The starting design is a 65-residue minibinder that rests two of its helices against a largely helical patch of a phospholipase D from Pseudomonadota. The target sequence may be just one domain of that enzyme. All structures and binding outcomes described here are computed predictions, and none has been measured.

Target sequence: MATDSEIVRFAAPWPGTAARLLEGLADLGPGTWSLEVICRAAGSGTEPGHASQILAGLAMTGLCVPTAVDDSWLCEYAPAELKRLANILDGAEHFRRMRLSPSAIEFAVTMPMSPSYLETELSAMLGRPGGYLTTSDAFARLARAAARRLVIMTPFIDAGGFRWIRRVFEAARTDCRKILVLRDSDRYAVELGVLHASWLQALRVEVCDYHLSHDTTSGRSLPIETFHAKLVVADESLAYVGSANLLSSSEGVSLETGLVVEGAPASQAARLIDAVLRVSRVL

Starting design: SEIEELFRKAFARVAATFQFLEKNATDEILDEFYNKISNLMRAPDDYPSPEAVLEKIDEILRKFS

Co-folded model of the target and the binder:
């Protein structure tokens, strides 16, 4: 006797069509039926080729058996049992449709500056220019998606990087909380206090430093608690994790890769950020 | 102190020059100014005194004025 799990497994390519076939078989009753008769009972729009494949798969479970007559199937299951299995398959189809995008992952790339050997080779391989989501577009998308909080965590920034950070934070909603987490913010004292102070203040950017000494009272050099992570996190719902620092080269010169993630991985990144913010020095 | 006031005045000029260059110069010129100021302020101990740092700031400002 086939289990419910076995039937779902073998019907998995087309659970909705399989459900219609089982309802049709239930309406016909136990007996030997041709594929044509089964498809007619299943309803208009039932493709005979798909139906044949589904019936062959269900035969692996023992639900039906091919006969000596071409395209004929013996099914001895009670109508009530076939209808119960059809309902399970309808549930599987509903779940499949609901789960089409539960945790989208998108690959983000900074291509080397054109012209480049890599870009030329990829275009030749694809037959068209590469269509990757760029790192810059990924960051802009996160900024636009943020409803309440946008966090940029980067260990390195140069002149072009500050222009890039400005554009990202400017793309976010005015009332969105904007946070920049730096490694060793003292390295950027003139940038933060003089060169970029005006727009950082106007956008109400909160600057944090995650670069901590654990114990310096003894006069000994101790390990610094710090980071090399490169994260952009919108709320708890969307995150970039990748190689790109906030450098001119990472925006448009050197090959960079990363992922834009949603769902559980994005929530985990946001949770990590919460902890980072709690231990960081606020400027 | 007098030295702190001199730095405050110097940084006001740096901010004004940077804003001027943002409006009126190429990114190349702006980045050159940025890098000279940023590199100086990352390693002020390479200079023999705070006054030498101020003189270097003034030199940079004159070049980009």
């Amino acid at each position: 006797m086939a289990t419910d799990s076995e039937i779902v497994r073998f019907a998995a390519p087309w659970p909705g069509t399989a459900a219609r076939l089982l309802e049709g078989l239930a309406d016909l009753g136990p007996g030997t039926w041709s594929l044509e008769v089964i498809c007619r009972a299943a309803g208009s729009g039932t493709e005979p080729g798909h139906a044949s494949q589904i019936l062959a798969g269900l035969a692996m479970t023992g639900l039906c058996v091919p006969t000596a007559v071409d395209d004929s199937w013996l099914c001895e299951y009670a109508p009530a049992e076939l209808k119960r299995l059809a309902n399970i398959l309808d549930g599987a189809e509903h779940f499949r449709r609901m789960r089409l995008s539960p945790s989208a992952i998108e690959f983000a790339v900074t291509m080397p500056m054109s012209p480049s050997y890599l870009e030329t080779e990829l275009s030749a391989m694809l037959g068209r220019p590469g269509g990757y989501l760029t790192t810059s577009d990924a960051f802009a998308r996160l900024a636009r998606a943020a409803a309440r909080r946008l966090v940029i965590m980067t260990p390195f920034i140069d002149a072009g990087g500050f222009r890039w950070i400005r554009r990202v934070f400017e793309a976010a909603r005015t009332d969105c909380r904007k946070i920049l987490v730096l490694r060793d913010s003292d390295r950027y004292a003139v940038e933060l206090g003089v060169l970029h102070a005006s727009w950082l203040q106007a956008l109400r950017v909160e600057v944090c430093d995650y670069h901590l000494s654990h114990d310096t009272t003894s006069g000994r050099s101790l390990p610094i608690e710090t980071f090399h992570a490169k994260l952009v996190v919108a709320d708890e719902s969307l995150a970039y994790v990748g190689s790109a620092n906030l450098l001119s080269s990472s925006e448009g010169v050197s090959l960079e890769t990363g992922l834009v993630v949603e769902g559980a991985p994005a929530s985990q990144a946001a949770r990590l950020i919460d902890a980072v913010l709690r231990v960081s020095r606020v400027l | 102190s007098e030295i702190e006031e001199l730095f405050r005045k110097a940084f006001a000029r740096v901010a004004a020059t940077f804003q001027f260059l943002e409006k009126n110069a190429t990114d190349e010129i702006l980045d050159e100014f940025y890098n000279k100021i940023s590199n100086l302020m990352r390693a002020p101990d390479d200079y023999p005194s705070p006054e030498a740092v101020l003189e270097k700031i003034d030199e940079i400002l004159r070049k980009f004025s």

On the binder's first helix, Phe11 and Val14 lie against target Val194, Phe18 covers target Leu195 and His196, and Glu22 forms a salt bridge with target Arg166. On the second helix, Asp31 touches target Ala159 and pairs with target Arg163, while Tyr34 sits among the target's Asp158, Ala159, Phe162, Glu191 and Leu195. Further along, Ile37 and Met41 rest on target Val190. The target's Glu191 takes hydrogen bonds from binder Tyr34 and Ser38 and forms a salt bridge with binder Arg42.

Trial 1 makes the substitution Leu30Ser in the binder's second helix, after which the predicted affinity for the target is much higher. Leu30 only grazes target Arg163, and Ser30 has no lasting contact with the target. The gains appear elsewhere: binder Asp27 forms a salt bridge with target Arg163, and binder Glu22 switches to that arginine from target Arg166. Removing the bulky leucine may let these acidic side chains approach the positive charge. This variant becomes the running best, on which the next substitutions are made.

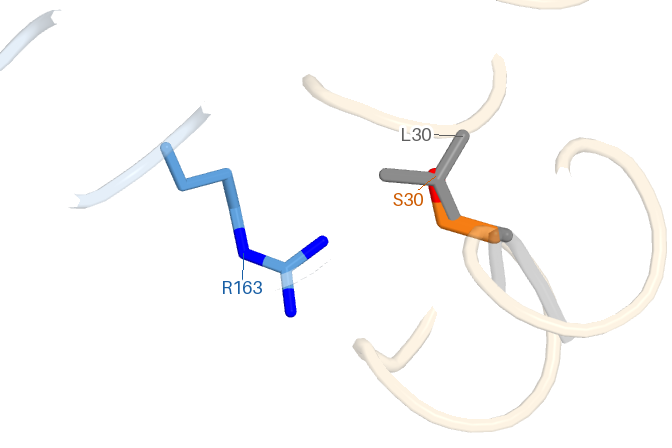
Leu30Ser beside target Arg163, with the old side chain in gray, the new one in orange and the target residue in blue. The close-ups each come from a single predicted structure, whose polar contacts are dashed; the discussion ignores those that don't recur across predictions.

In trial 2, binding after Asp27Tyr/Ile37Trp is predicted to be far worse than that of the running best. Both positions are on the second helix, where Asp27 pairs with target Arg163 and Ile37 meets target Val190. The variant cannot be placed reliably on the target, so its contacts are unknown. The lost charge, the added bulk or both could be responsible.

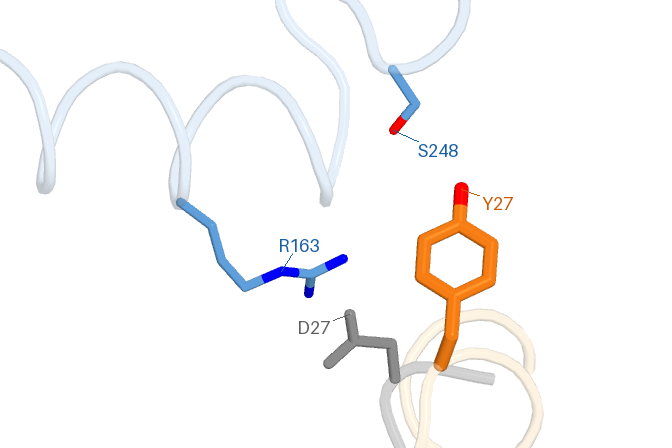
Asp27Tyr near target Arg163 and Ser248, with the variant laid onto the earlier design's pose.

If Val14Trp, the substitution in trial 3, is tested, it is expected to come out far behind the running best. Val14, on the first helix, makes a compact nonpolar contact with target Val194, and with tryptophan there no dependable binding arrangement emerges. A plausible reading is that the large indole ring does not fit a space suited to valine.

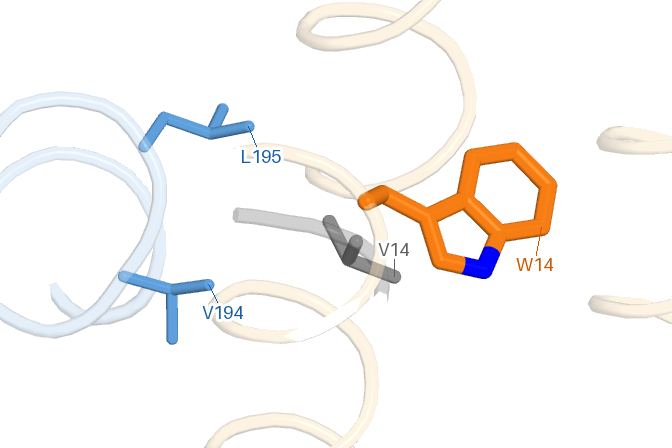
Val14Trp near target Val194 and Leu195, with the variant laid onto the earlier design's pose.

Trial 4 is Tyr34Glu, and its predicted effect on affinity is beneficial. On the second helix, Glu34 keeps the tyrosine's contacts with target Ala159 and Leu195 but gives up those with target Asp158 and Phe162, along with the hydrogen bond to target Glu191. It now reaches target His196 and hydrogen-bonds to it. That bond may outweigh both the nearby negative charge of target Glu191 and the loss of the salt bridge between binder Glu22 and target Arg163. Glu34 joins Ser30 in the running best.

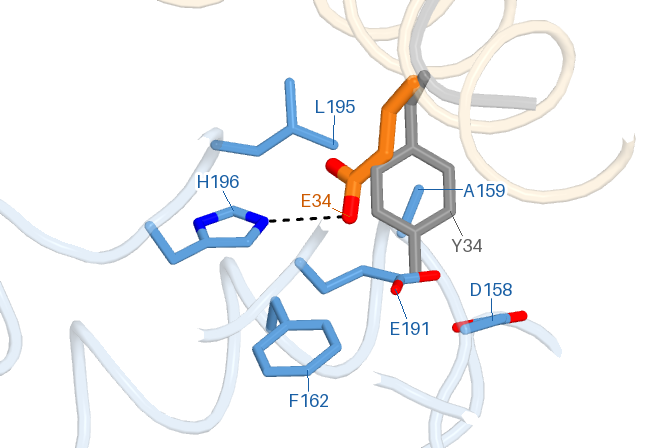
Tyr34Glu among target Asp158, Ala159, Phe162, Glu191, Leu195 and His196.

After Glu34Phe/Asn35Ser in trial 5, the computed affinity is much lower. Before the change, Glu34 bonds to target His196 and its neighbor Asn35 just brushes target Ala159. Afterward, the binder's placement is too uncertain to interpret. Phenylalanine has no polar group to keep the hydrogen bond, which may matter, but its effect cannot be separated from that of the serine.

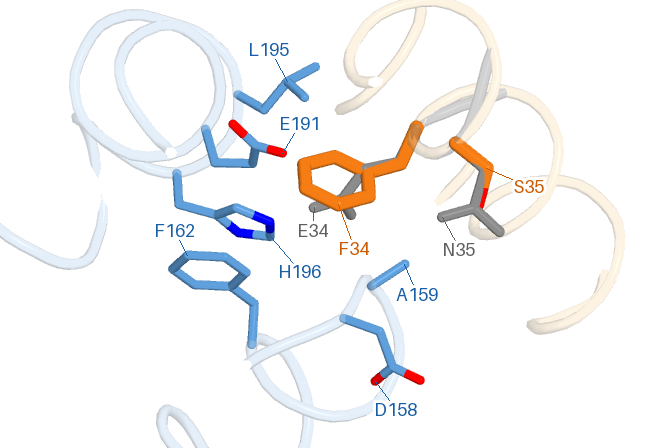
Glu34Phe/Asn35Ser laid onto the earlier design's pose, among target Asp158, Ala159, Phe162, Glu191, Leu195 and His196.

Trial 6 brings Asn35Arg/Arg42Ser, and modelled binding is worse than that of the running best. Arg42, on the second helix, forms a salt bridge with target Glu191 and lies along target Arg187, hydrogen-bonding to its backbone despite their like charges. Neither Ser42 nor Arg35 holds a steady contact with the target. Losing the reach and charge of Arg42 is a likely cost, though the change at position 35 may also contribute.

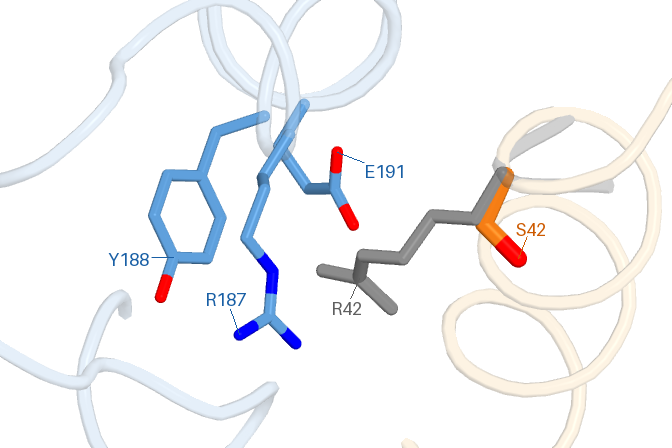
Arg42Ser with target Arg187, Tyr188 and Glu191.

Tested alone, the Arg42Glu of trial 7 is predicted to fall far behind the running best. The salt bridge and backbone hydrogen bond disappear, leaving only a glancing contact with target Arg187. An acid might look attractive beside that arginine, but this position also faces target Glu191, and the result suggests that complementing the glutamate matters more.

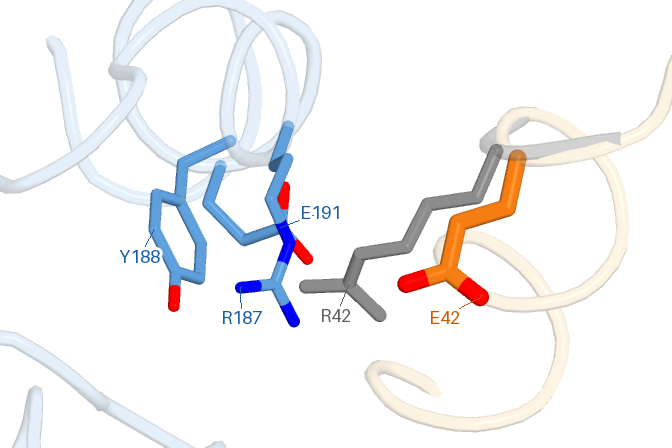
Arg42Glu with target Arg187, Tyr188 and Glu191.

For Arg42Tyr, in trial 8, the expected effect on affinity is detrimental. Tyr42 still lies against target Arg187, but it makes neither the bond to that residue's backbone nor the salt bridge with target Glu191. Keeping some packing without adding a negative charge may explain why tyrosine costs less than glutamate. The running best keeps Arg42.

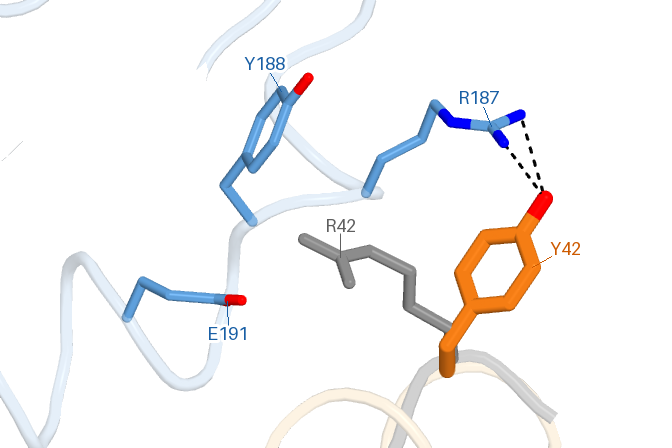
Arg42Tyr with target Arg187, Tyr188 and Glu191.

With Phe18Lys/Ser38Asn in trial 9, the predicted affinity is much lower. On the first helix, Lys18 retains the phenylalanine's contact with target Leu195 but loses target His196. On the second, Asn38 hydrogen-bonds to target Glu191 as the serine does, and also presses against it. Binder Ile37 comes away from target Val190, and binder Arg42 no longer lies along target Arg187. The missing ring or the larger residue at position 38 could be loosening the fit.

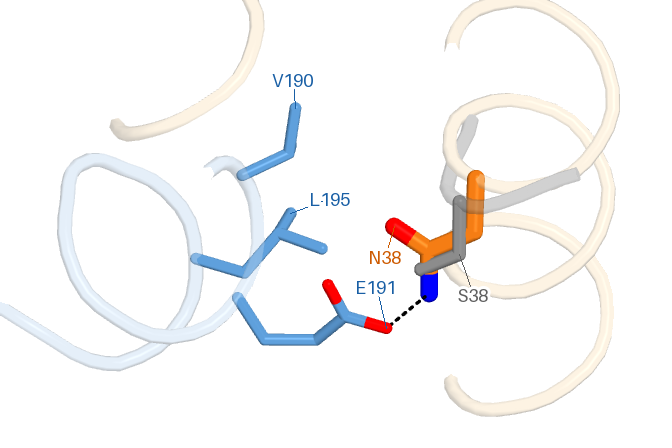
Ser38Asn with target Val190, Glu191 and Leu195.

In trial 10, binding after Asp31Trp is computed to be far worse than that of the running best. From the second helix, the tryptophan spreads over target Ala159, Gly160 and Ser248, but the aspartate's salt bridge with target Arg163 is gone. Binder Arg42 also loses its hydrogen bond to the backbone of target Arg187. Although binder Glu22 picks up target Arg163 and binder Glu34 is no longer close to target Glu191, these changes and the wider contact apparently cannot replace the lost polar interactions.

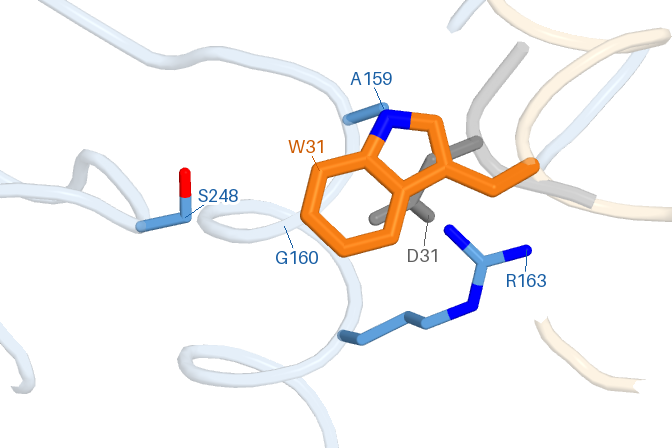
Asp31Trp with target Ala159, Gly160, Arg163 and Ser248.

Trial 11 is Asp27Leu, which is expected to come out far behind the running best if tested. Asp27 both rests against target Arg163 and pairs with its charge, whereas the leucine variant has no trustworthy placement. Leucine is broadly similar in shape to aspartate but nonpolar, which suggests that the carboxylate is what counts here.

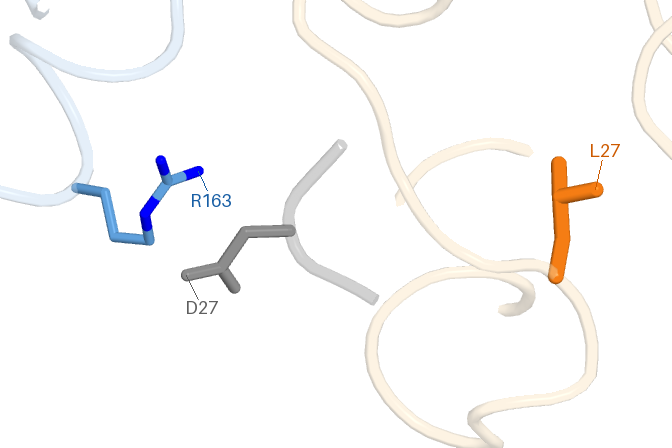
Asp27Leu beside target Arg163, with the variant laid onto the earlier design's pose.

The modelled effect of Asp27Lys on affinity, in trial 12, is detrimental. Lys27 still lies against target Arg163, but the salt bridge gives way to neighboring positive charges, and binder Arg42 loses its packing against target Arg187. This again points to the value of an acid at position 27. Charge alone does not explain why lysine fares less badly than leucine, though its flexible, water-friendly side chain may be easier to accommodate.

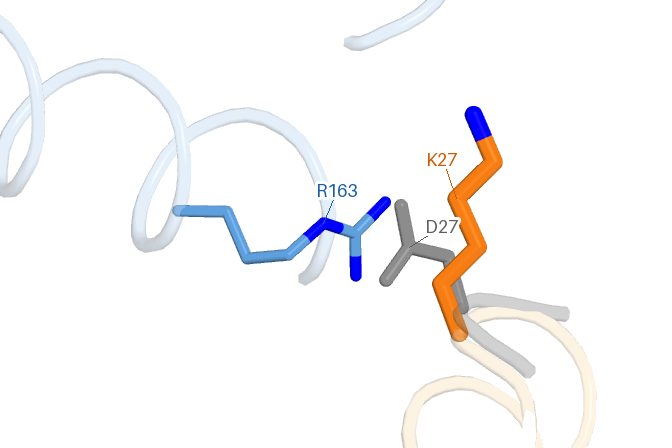
Asp27Lys beside target Arg163.

After Asn35Met in trial 13, the affinity is predicted to be lower. Asn35 only skims target Ala159, and Met35 finds no stable partner on the target. Binder Arg42 again stops lying along target Arg187, but the contacts offer no clear explanation for the result.

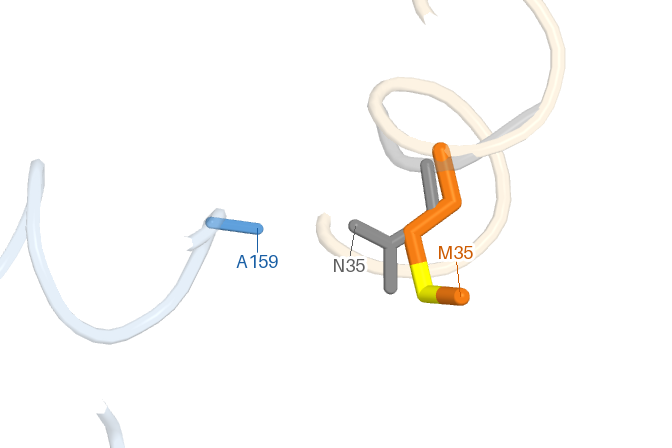
Asn35Met beside target Ala159.

Trial 14 combines Glu22Pro/Glu34Lys, and predicted binding is far worse than that of the running best. The substitutions remove the first helix's partner for target Arg166 and the glutamate that bonds to target His196, and no reliable complex is obtained. Proline can disrupt a helix, and lysine reverses the charge at position 34, so either could account for the loss.

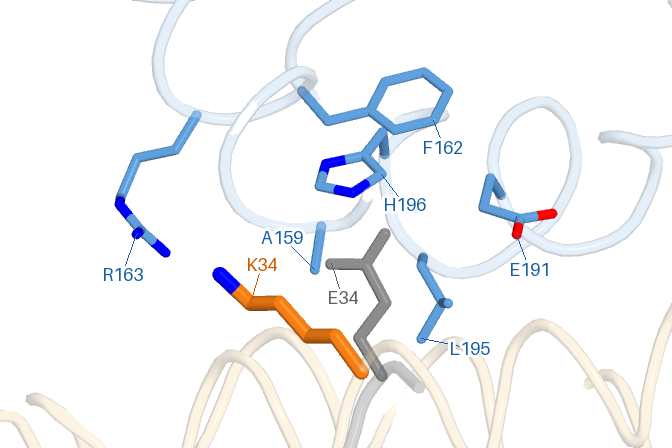
Glu34Lys laid onto the earlier design's pose, among target Ala159, Phe162, Arg163, Glu191, Leu195 and His196.

If the Glu34His/Pro44Ala of trial 15 is tested, it is expected to come out ahead of the running best. His34 keeps the contacts with target Ala159, Leu195 and His196, including the hydrogen bond to the last, and settles against target Glu191 without a like-charge conflict. Position 44, also on the second helix, makes no lasting target contact as proline or alanine, and binder Arg42 loses its packing against target Arg187. Relief of repulsion by histidine and a steadier helix with alanine are both plausible, and this trial cannot distinguish them. Both substitutions are carried forward.

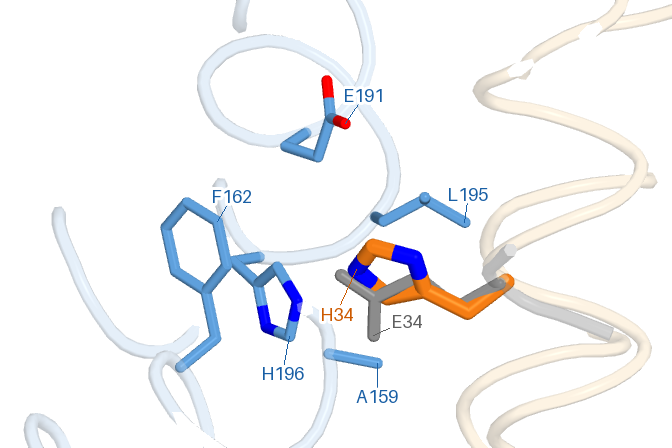
Glu34His among target Ala159, Phe162, Glu191, Leu195 and His196.

In trial 16, the predicted effect of Phe18Ile/Ser38Thr on affinity is strongly detrimental. Ile18 touches target Leu195 but, unlike phenylalanine, misses target His196. Thr38 sits against target Glu191 without the serine's hydrogen bond, and binder Ile37 loses contact with target Val190. Both substitutions look conservative, yet each gives up a specific interaction, and either may be to blame.

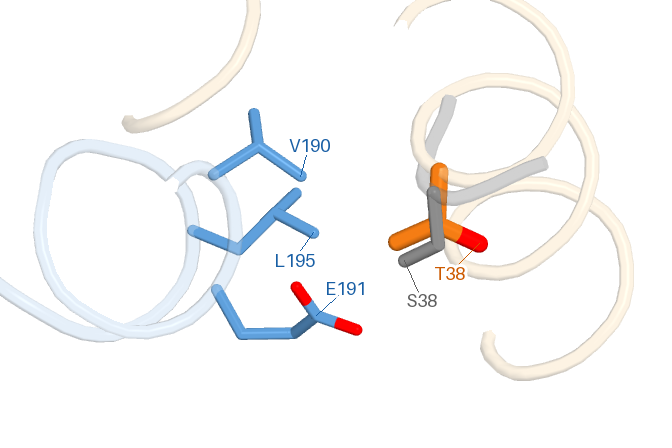
Ser38Thr with target Val190, Glu191 and Leu195.

The best design overall is the one from trial 15, which differs from the start by Leu30Ser/Tyr34His/Pro44Ala. It is predicted to bind far better than the starting design, and its interface is modelled with confidence.

Final design: SEIEELFRKAFARVAATFQFLEKNATDEISDEFHNKISNLMRAADDYPSPEAVLEKIDEILRKFS

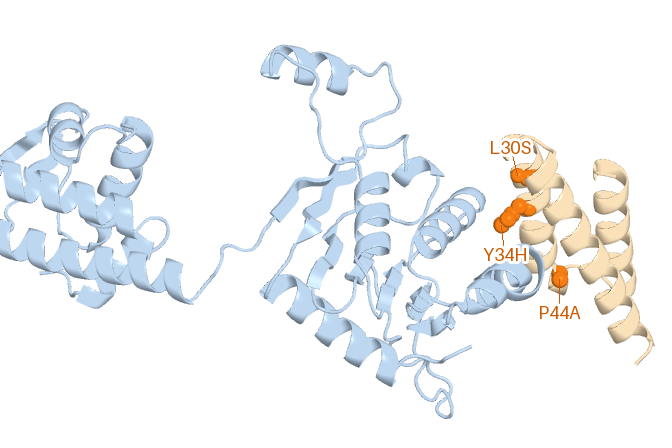
The whole final complex, with the target in pale blue, the binder in pale orange and the side chains that differ from the start as orange spheres.

Against this target, the predictions favor a binder that covers the nonpolar residues closely and complements the charges around them. Binder Phe11 and Val14 cover target Val194, binder Phe18 spans target Leu195 and His196, and binder Ile37 and Met41 cover target Val190. Acids at binder positions 27 and 31 pair with target Arg163, apparently helped by a small residue at position 30, while binder Glu22 pairs with target Arg166. Target Glu191 is best served by the binder's small hydrogen-bonding Ser38 and long, positive Arg42. At binder position 34, the favored side chains are polar and hydrogen-bond to target His196, with histidine doing best in the company of binder Ala44.

The predictions argue against tryptophan at binder position 14, giving up the acids at 27 or 31, methionine in place of Asn35, and replacing Arg42, above all with an acid. They also favor leaving binder Phe18, Glu22, Ile37 and Ser38 as they are, although that advice rests only on paired substitutions.